Side-chain chemistry at the interface between a minibinder and an Aspergillus hydrophobin

The site on this Aspergillus hydrophobin poses a problem of mixed chemistry. Loops bearing charged groups, exposed backbone and nonpolar side chains lie beside strands that are largely hydrophobic, and a 73-residue helical minibinder must accommodate both on one face. Every structure and binding outcome described here comes from computation, and none has been measured.

Target sequence: MHLKTLLLTLTATLAAAELIEYCPFAQDKTGMLQHPYCCDSYTPSAVTSLAVEGNNCQQLTEPAAKCPNGLGVKCCYTIGPKFICTADGVLEDD

Starting binder sequence: SEVVAKIRELIAELEGDEDMEEIAEKMRELLEGSEVDPQMSRNFLYFLKNEAKSKEDMKERMSNFMALVAALQ

This is the structural model for those sequences.
């Protein structure tokens, strides 16, 4: 095993381990802090076009490009049982 | 809701002769006395005070916040 091959393997592993996923503020300009979620489905809000209601949502604990059901990661805010989602998650290198 | 109605009144005052700083202060006082989530309120007030570039921008921010508060109720 060559030393150069080992170093390249270690470097690639470290780069892949530093992905982050976050939710931007700017789209609705409210400054609401939202978190990335995977929801089973989305329903238009009855009161605003700024948001969709997320159904059966789970907060991400690891960065993901897509949810297990194939849908995109959404940025949602929640109080009690209701989730409203106003943005898509942003996935970047750290 | 009472909070949504009061925000609508402040938007109307902003469209009138009240300046942006007076409206931002009234909004802070309203939200401090309200049932709106404190983290949601603090973040909104920070950006309203520090990022709004014009009355039109402030009105947009207040309108969006009002709509999201209504959607969460």
């Amino acid at each position: 095993m060559h030393l150069k091959t080992l170093l390249l393997t270690l470097t690639a592993t470290l780069a892949a381990a530093e992905l982050i996923e976050y939710c931007p503020f700017a789209q609705d300009k409210t400054g609401m802090l939202q978190h990335p979620y995977c929801c089973d489905s989305y329903t238009p809000s009855a009161v605003t076009s700024l948001a969709v209601e997320g159904n059966n949502c789970q907060q991400l604990t690891e960065p993901a490009a897509k949810c297990p059901n194939g849908l995109g990661v959404k940025c949602c805010y929640t109080i009690g049982p209701k989730f409203i989602c106003t943005a898509d998650g942003v996935l970047e290198d750290d | 809701s009472e909070v949504v109605a009061k925000i609508r009144e402040l938007i109307a005052e902003l469209e009138g002769d009240e300046d942006m700083e007076e409206i931002a202060e009234k909004m802070r006082e309203l939200l401090e006395g309200s049932e709106v989530d404190p983290q949601m309120s603090r973040n909104f007030l920070y950006f309203l005070k520090n990022e709004a570039k014009s009355k039109e921008d402030m009105k947009e921010r207040m309108s969006n916040f009002m709509a999201l508060v209504a959607a969460l109720q």

In the starting model, Met40, Phe44 and Phe47 of binder helix 3 lie against the target loop around Thr30, Gly31 and Met32. Binder helix 4 runs from target Lys29 to the strand residues Tyr77, Lys82 and Ile84. Each trial mutates the binder and is compared with the working design, the best sequence up to that point.

Trial 1 introduces p.Leu68His, and the predicted hold on the target is far looser. Binder Leu68, in helix 4, rests against target Met32, whereas the histidine variant cannot be placed with confidence. A polar imidazole probably suits this nonpolar neighbor poorly.

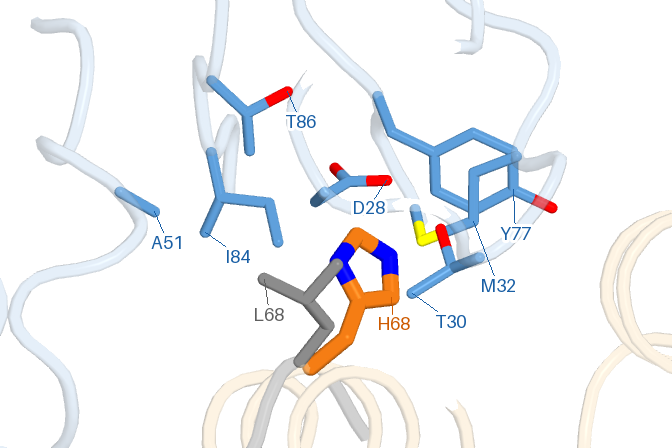
Close-up of p.Leu68His laid onto the earlier pose, with the old side chain gray, the new one orange and target residues, including Met32, Tyr77 and Ile84, blue. Dashes in these pictures mark polar contacts in a single prediction; the text goes by what most predictions agree on, which may be fewer bonds.

In trial 2, p.Phe65Gln makes the predicted interaction much weaker than that of the working design. Binder Phe65, in helix 4, only grazes target Thr30, yet the variant has no reliable pose. So light a contact does not explain the loss, although the ring may help support the binder's own fold.

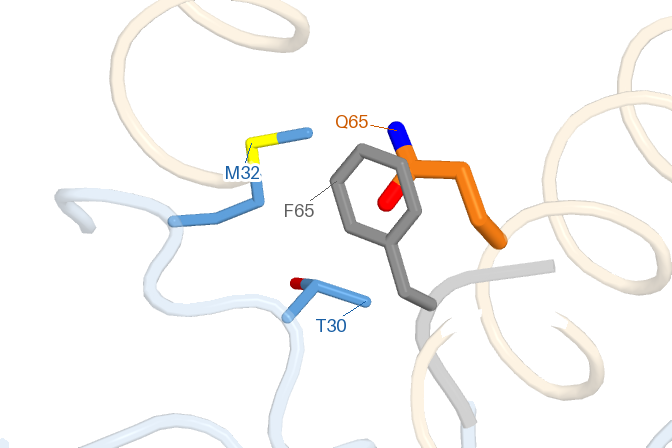
Close-up of p.Phe65Gln with target Thr30 and Met32.

For p.Asn64Gln, in trial 3, the model expects binding to fall sharply. Binder Asn64, in helix 4, hydrogen-bonds to the backbone of target Asp28 and lies against target Leu50. Glutamine keeps the amide but carries it one methylene farther out, and no dependable complex emerges. Because a backbone partner has little freedom to adjust, the reach of the side chain probably matters.

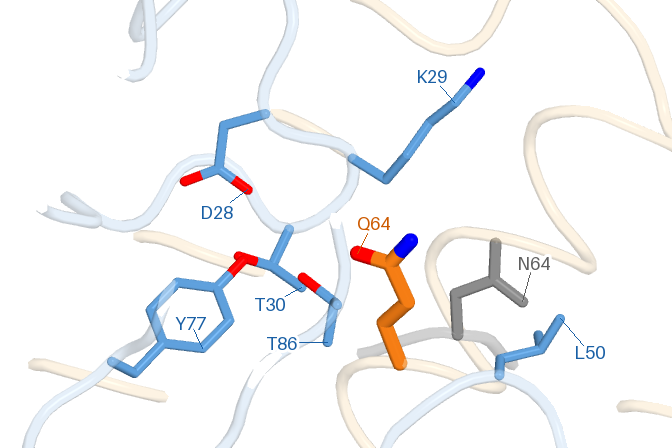
Close-up of p.Asn64Gln with target Asp28, Lys29 and Leu50.

Trial 4 combines p.Arg61Glu and p.Leu68Lys, and the modelled hold is far looser. Binder Arg61, in helix 4, lies along target Lys29 and hydrogen-bonds to its backbone, despite their like charges. Glutamate would complement the charge but cannot donate that bond, while lysine at position 68 would put a charge beside target Met32. The variant's placement is uncertain, and either mutation could be responsible.

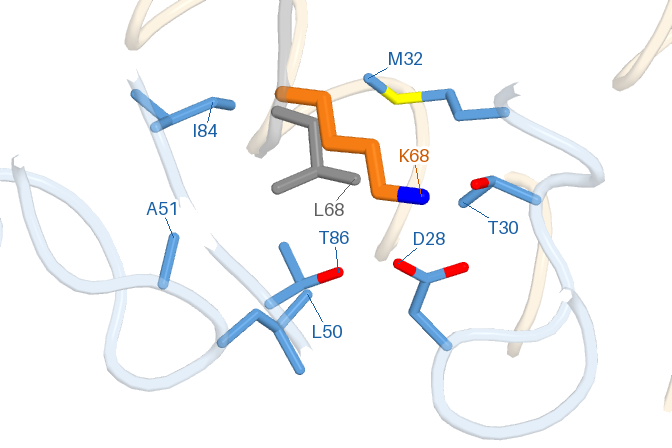
Close-up of p.Leu68Lys laid onto the earlier pose, with target Asp28, Met32 and Ile84.

In trial 5, p.Asp57Ser greatly weakens the predicted interaction. Binder Asp57, in helix 4, forms a salt bridge with target Lys29, and the serine variant yields no trustworthy pose. One possibility is that the carboxylate is needed to offset the crowding of positive charge between that lysine and binder Arg61.

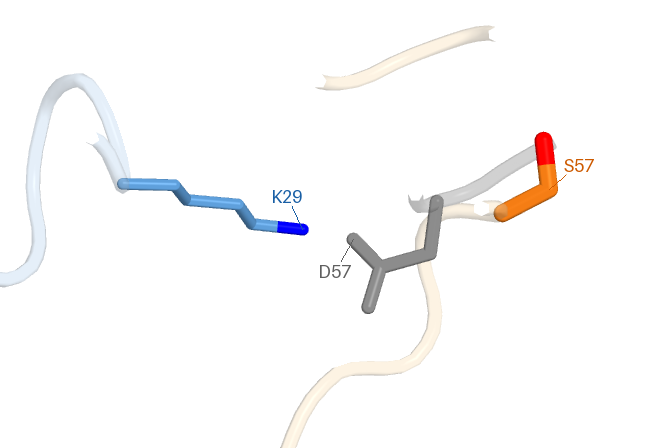
Close-up of p.Asp57Ser laid onto the earlier pose, with target Lys29.

For p.Arg61Asn, in trial 6, binding is expected to rise substantially. Asparagine keeps the hydrogen bond to the backbone of target Lys29 while giving up arginine's packing and its like charge. Binder Phe47 also gains contact with target Lys29 and Thr30. Relief of repulsion, with the hydrogen-bond donor preserved, is a plausible cause. The salt bridge from binder Asp57 disappears, so that bridge is apparently dispensable once the arginine is gone. This variant becomes the working design.

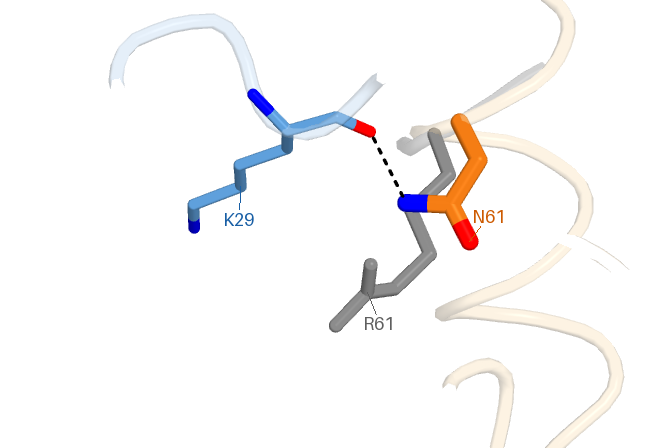
Close-up of p.Arg61Asn with target Lys29.

Trial 7 pairs p.Phe47Met with p.Ala71Gln, and the computed hold is much looser. Binder Phe47 covers target Phe25, Ala26 and the stretch from Lys29 to Gly31. Binder Ala71, late in helix 4, sits against target Ile84 and makes a backbone hydrogen bond to target Lys82. The variant has no well-defined pose. Losing a flat ring and crowding a close approach are both credible causes, and the trial cannot separate them.

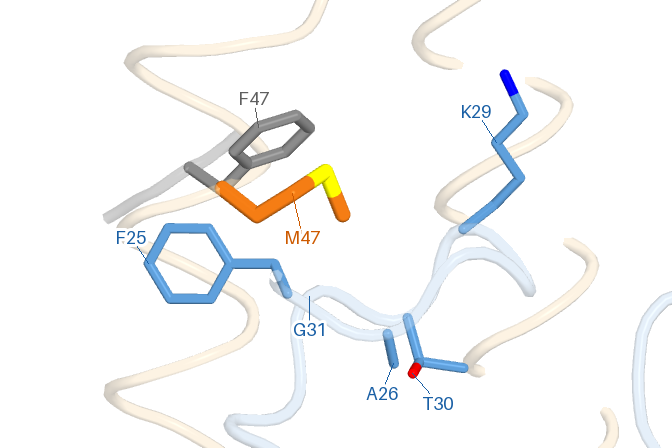
Close-up of p.Phe47Met with target Phe25, Ala26, Lys29, Thr30 and Gly31.

In trial 8, p.Ala5Glu and p.Leu68Ile together make the predicted interaction stronger. Binder position 5, in helix 1, has no persistent target contact before or after. Ile68 meets the same target residues as the leucine does in the working design: Asp28, Met32, Tyr77 and Thr86. The branched isomer might fit better, or the glutamate might act through helix stability or overall charge, but the contacts do not assign the gain. Both mutations are carried forward.

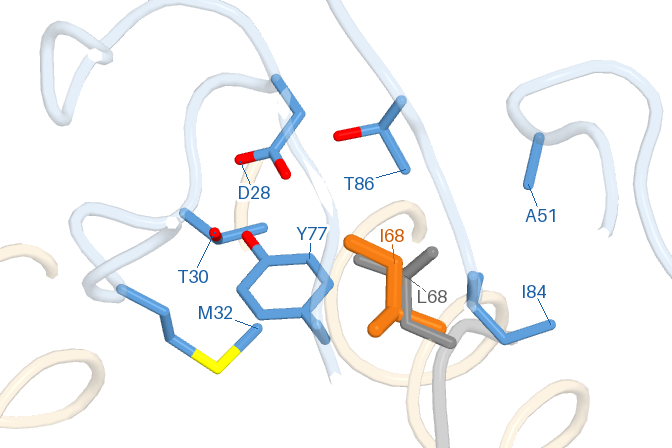
Close-up of p.Leu68Ile with target Asp28, Met32, Tyr77 and Thr86.

For p.Ala70Lys, in trial 9, the model expects binding to stay about level. Binder Ala70, in helix 4, just brushes target Val47, and lysine makes fuller contact with it. The added packing brings no clear benefit, perhaps because it lies at the rim of the interface. Alanine is retained.

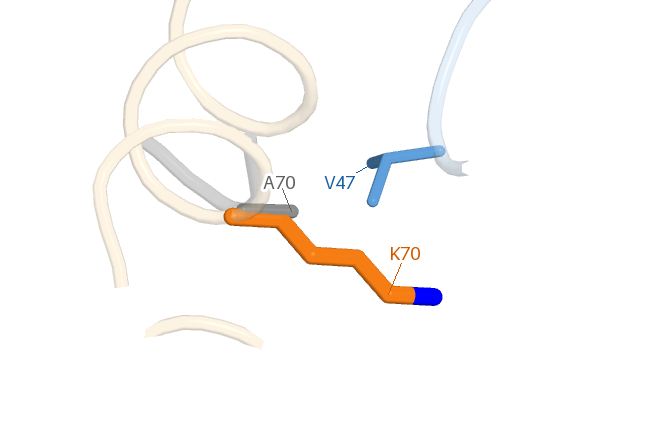
Close-up of p.Ala70Lys with target Val47.

Trial 10 introduces p.Phe47Ser, and the predicted hold is looser. The binder's phenyl ring lies across target Lys29, Thr30 and Gly31, whereas serine only skims the latter two. Binder Phe44 also loses contact with target Thr30, and binder Asn61 loses its hydrogen bond to the Lys29 backbone. The ring therefore seems both to cover the loop and to steady neighboring interactions.

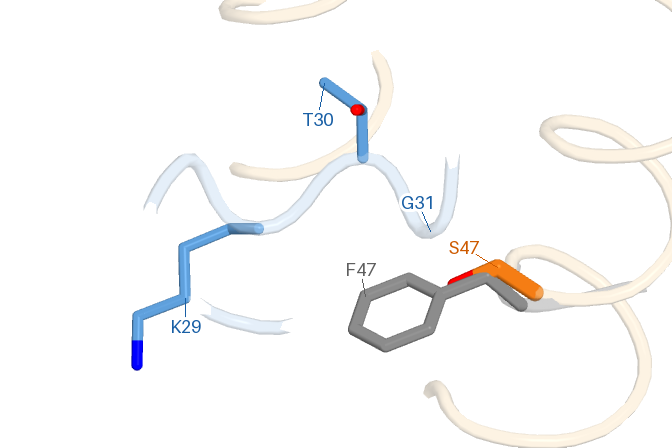
Close-up of p.Phe47Ser with target Lys29, Thr30 and Gly31.

In trial 11, p.Ala70Ser leaves the modelled interaction about as strong as that of the working design. Serine, like alanine, makes only glancing contact with target Val47. Together with the lysine result, this suggests that binder position 70 is permissive. The mutation is not kept.

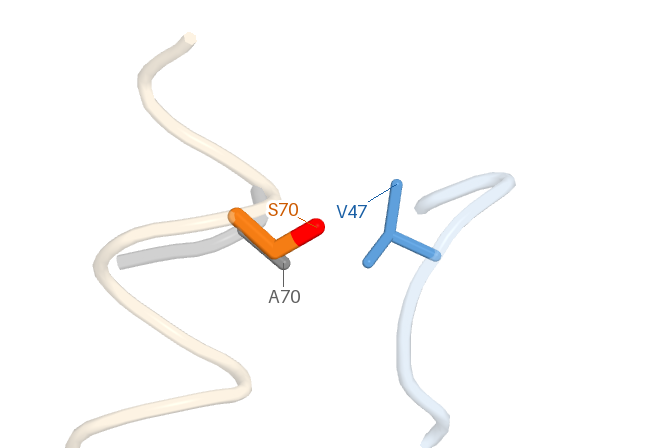
Close-up of p.Ala70Ser with target Val47.

For p.Ile68His, in trial 12, binding is expected to drop steeply. Binder Ile68 nestles among target Asp28, Met32, Tyr77 and Thr86, and histidine again leaves the complex without a credible pose. The same result in two backgrounds supports the inference that this position needs an aliphatic side chain.

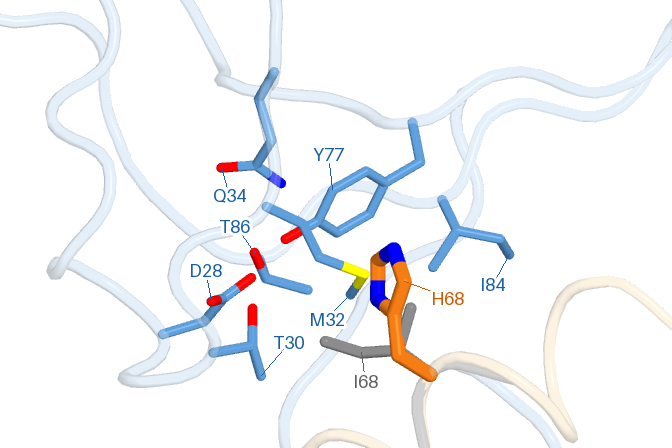
Close-up of p.Ile68His laid onto the earlier pose, with target Asp28, Met32, Tyr77 and Thr86.

Trial 13 introduces p.Met40Val, and the computed hold is far looser. Binder Met40 lies against target Met32. Valine keeps this contact and adds target Ile79, but the backbone hydrogen bond from the binder's terminal Gln73 to target Lys82 is lost. These changes only partly explain so large an effect. A short, β-branched side chain may suit helix 3 poorly or shift how the binder seats.

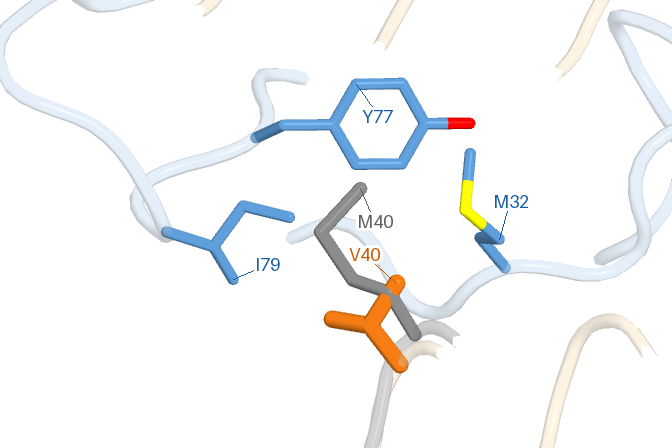
Close-up of p.Met40Val with target Met32, Tyr77 and Ile79.

In trial 14, p.Phe44Asp with p.Ala71Leu makes the predicted interaction much weaker. Binder Phe44 contacts target Thr30 and Met32, binder Ala71 contacts target Ile84, and the variant cannot be positioned reliably. Aspartate would put a charge into a largely nonpolar contact, and leucine would add bulk close to the target strand. Neither effect is isolated.

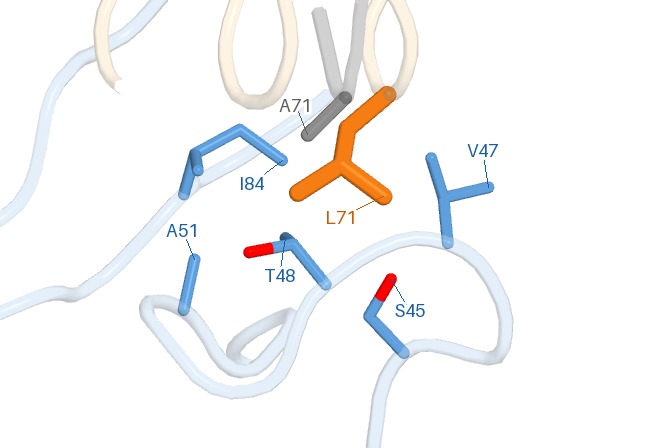
Close-up of p.Ala71Leu with target Val47, Thr48 and Ile84.

For p.Phe47Tyr, in trial 15, the model expects binding to hold steady. Tyrosine covers target Lys29, Thr30 and Gly31 as phenylalanine does, although binder Phe44 loses its contact with target Met32. The shared ring appears to be what counts, with no evident benefit from the hydroxyl. Phenylalanine stays.

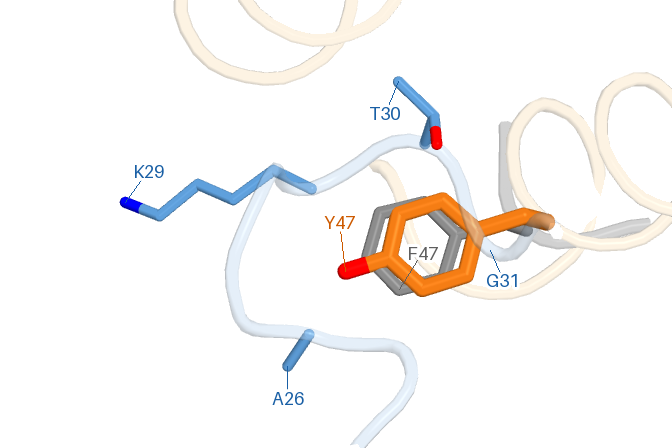
Close-up of p.Phe47Tyr with target Ala26, Lys29, Thr30 and Gly31.

Trial 16 introduces p.Ala67Thr, and the predicted hold is neither tighter nor looser. Binder Ala67, in helix 4, rests on target Thr48, and threonine adds a hydrogen bond to that residue while keeping the contact. Such a bond may do little more than replace those that both partners make with water. The working design is unchanged.

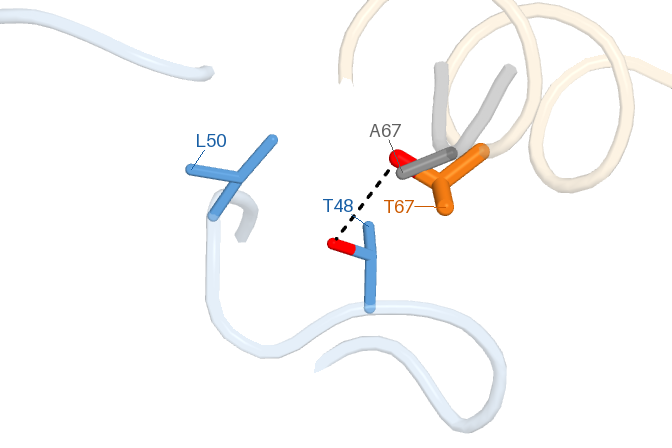
Close-up of p.Ala67Thr with target Thr48 and Leu50.

In trial 17, p.Asn43Glu strengthens the modelled interaction relative to the working design. Binder Asn43, in helix 3, contacts target Met32. Glutamate keeps that contact, extends to target Leu33 and hydrogen-bonds to its backbone. Binder Asp37 also gains contact with target Ile79, and binder Met40 with target Tyr77 and Ile79. The longer side chain probably reaches a backbone NH that asparagine misses, helping this end of the helix settle against the strands. The mutation joins the working design.

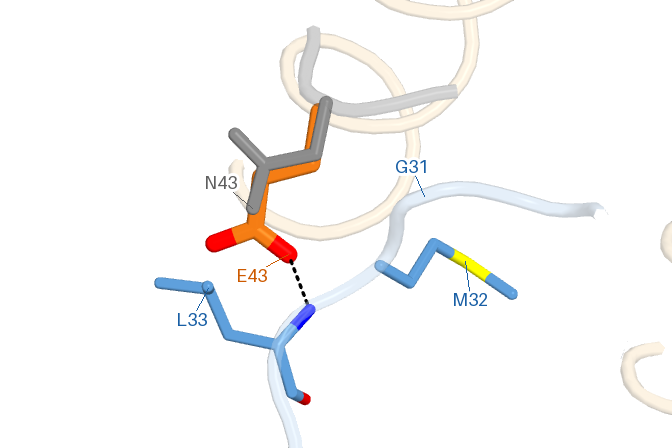
Close-up of p.Asn43Glu with target Gly31, Met32 and Leu33.

For p.Phe47Tyr, now made alongside Glu43 in trial 18, expected binding is about the same. Tyrosine keeps the ring's contacts with target Ala26, Lys29, Thr30 and Gly31 and also reaches target Phe25. The wider footprint brings no clear gain, consistent with the two aromatic residues being interchangeable here. Phenylalanine is retained.

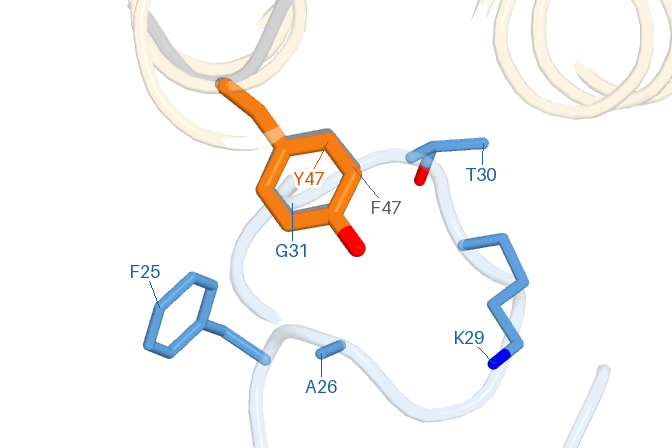
Close-up of p.Phe47Tyr with target Phe25, Ala26, Lys29, Thr30 and Gly31.

Trial 19 introduces p.Asn64Val, and the predicted hold is far looser. Valine cannot make the side-chain hydrogen bond to the backbone of target Asp28, and it lies against target Lys29, Thr30, Leu50 and Thr86 in a shifted pose. Binder Glu60, Asn61 and Met66 gain contacts with target Leu50, Lys29 and Val47, respectively, but binder Asp37 and Met40 lose theirs with the target strands. Taken with the glutamine result, this suggests that a precisely placed amide sets the binder's register and that extra packing does not replace it.

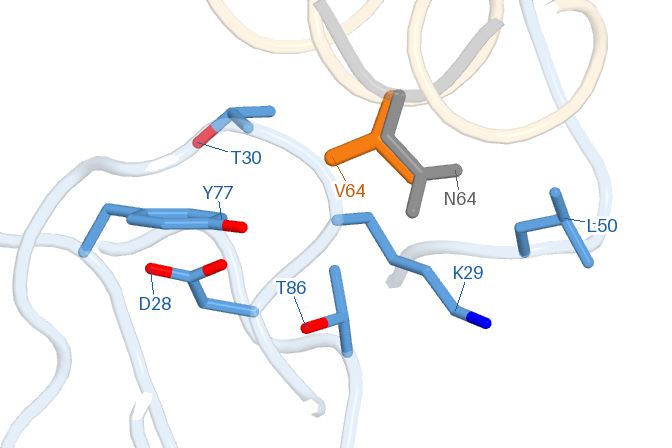
Close-up of p.Asn64Val with the old binder laid onto the new pose, showing target Asp28, Lys29, Thr30, Leu50 and Thr86.

The best design overall is that of trial 17, which carries p.Ala5Glu, p.Asn43Glu, p.Arg61Asn and p.Leu68Ile. It is predicted to bind far better than the starting design, and its interface is modelled with confidence.

Final binder sequence: SEVVEKIRELIAELEGDEDMEEIAEKMRELLEGSEVDPQMSREFLYFLKNEAKSKEDMKENMSNFMAIVAALQ

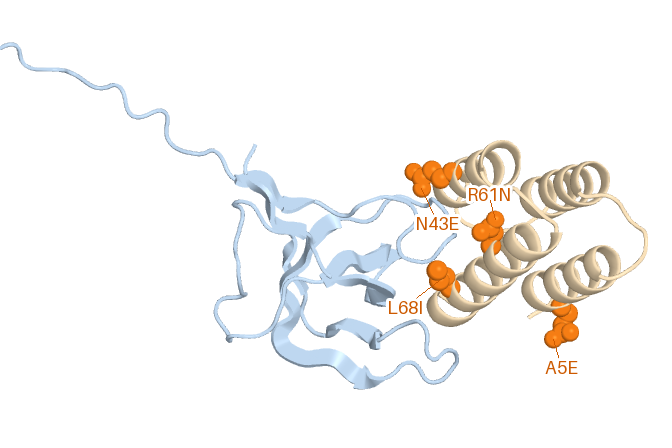
The whole final complex, with the target pale blue, the binder pale orange and side chains that differ from the start as orange spheres.

The predictions favor a binder that hydrogen-bonds to the backbone of the target loop through side chains of suitable length: Asn64 to target Asp28, Asn61 to target Lys29 and Glu43 to target Leu33. Between these anchors they favor nonpolar packing, with an aromatic ring at binder position 47 over target Lys29 to Gly31, methionine at 40, phenylalanine at 65 and an aliphatic residue at 68 against target Met32 and Tyr77. Binder Phe44 and Ala71 are reasonable to keep, although each is altered only together with another mutation. Binder Leu72 and Gln73 complete the modelled contact with the strands but are untested. Position 70 accepts lysine or serine, and position 67 threonine, without predicted gain.

The predictions disfavor arginine beside target Lys29, and removal of binder Asp57 while that arginine remains. They also disfavor histidine at binder position 68, glutamine at 65, serine at 47, valine at 40, and either a longer amide or valine at 64. On this surface, added contact alone is a poor guide to predicted binding, and well-placed backbone hydrogen bonds around a nonpolar center appear to matter more.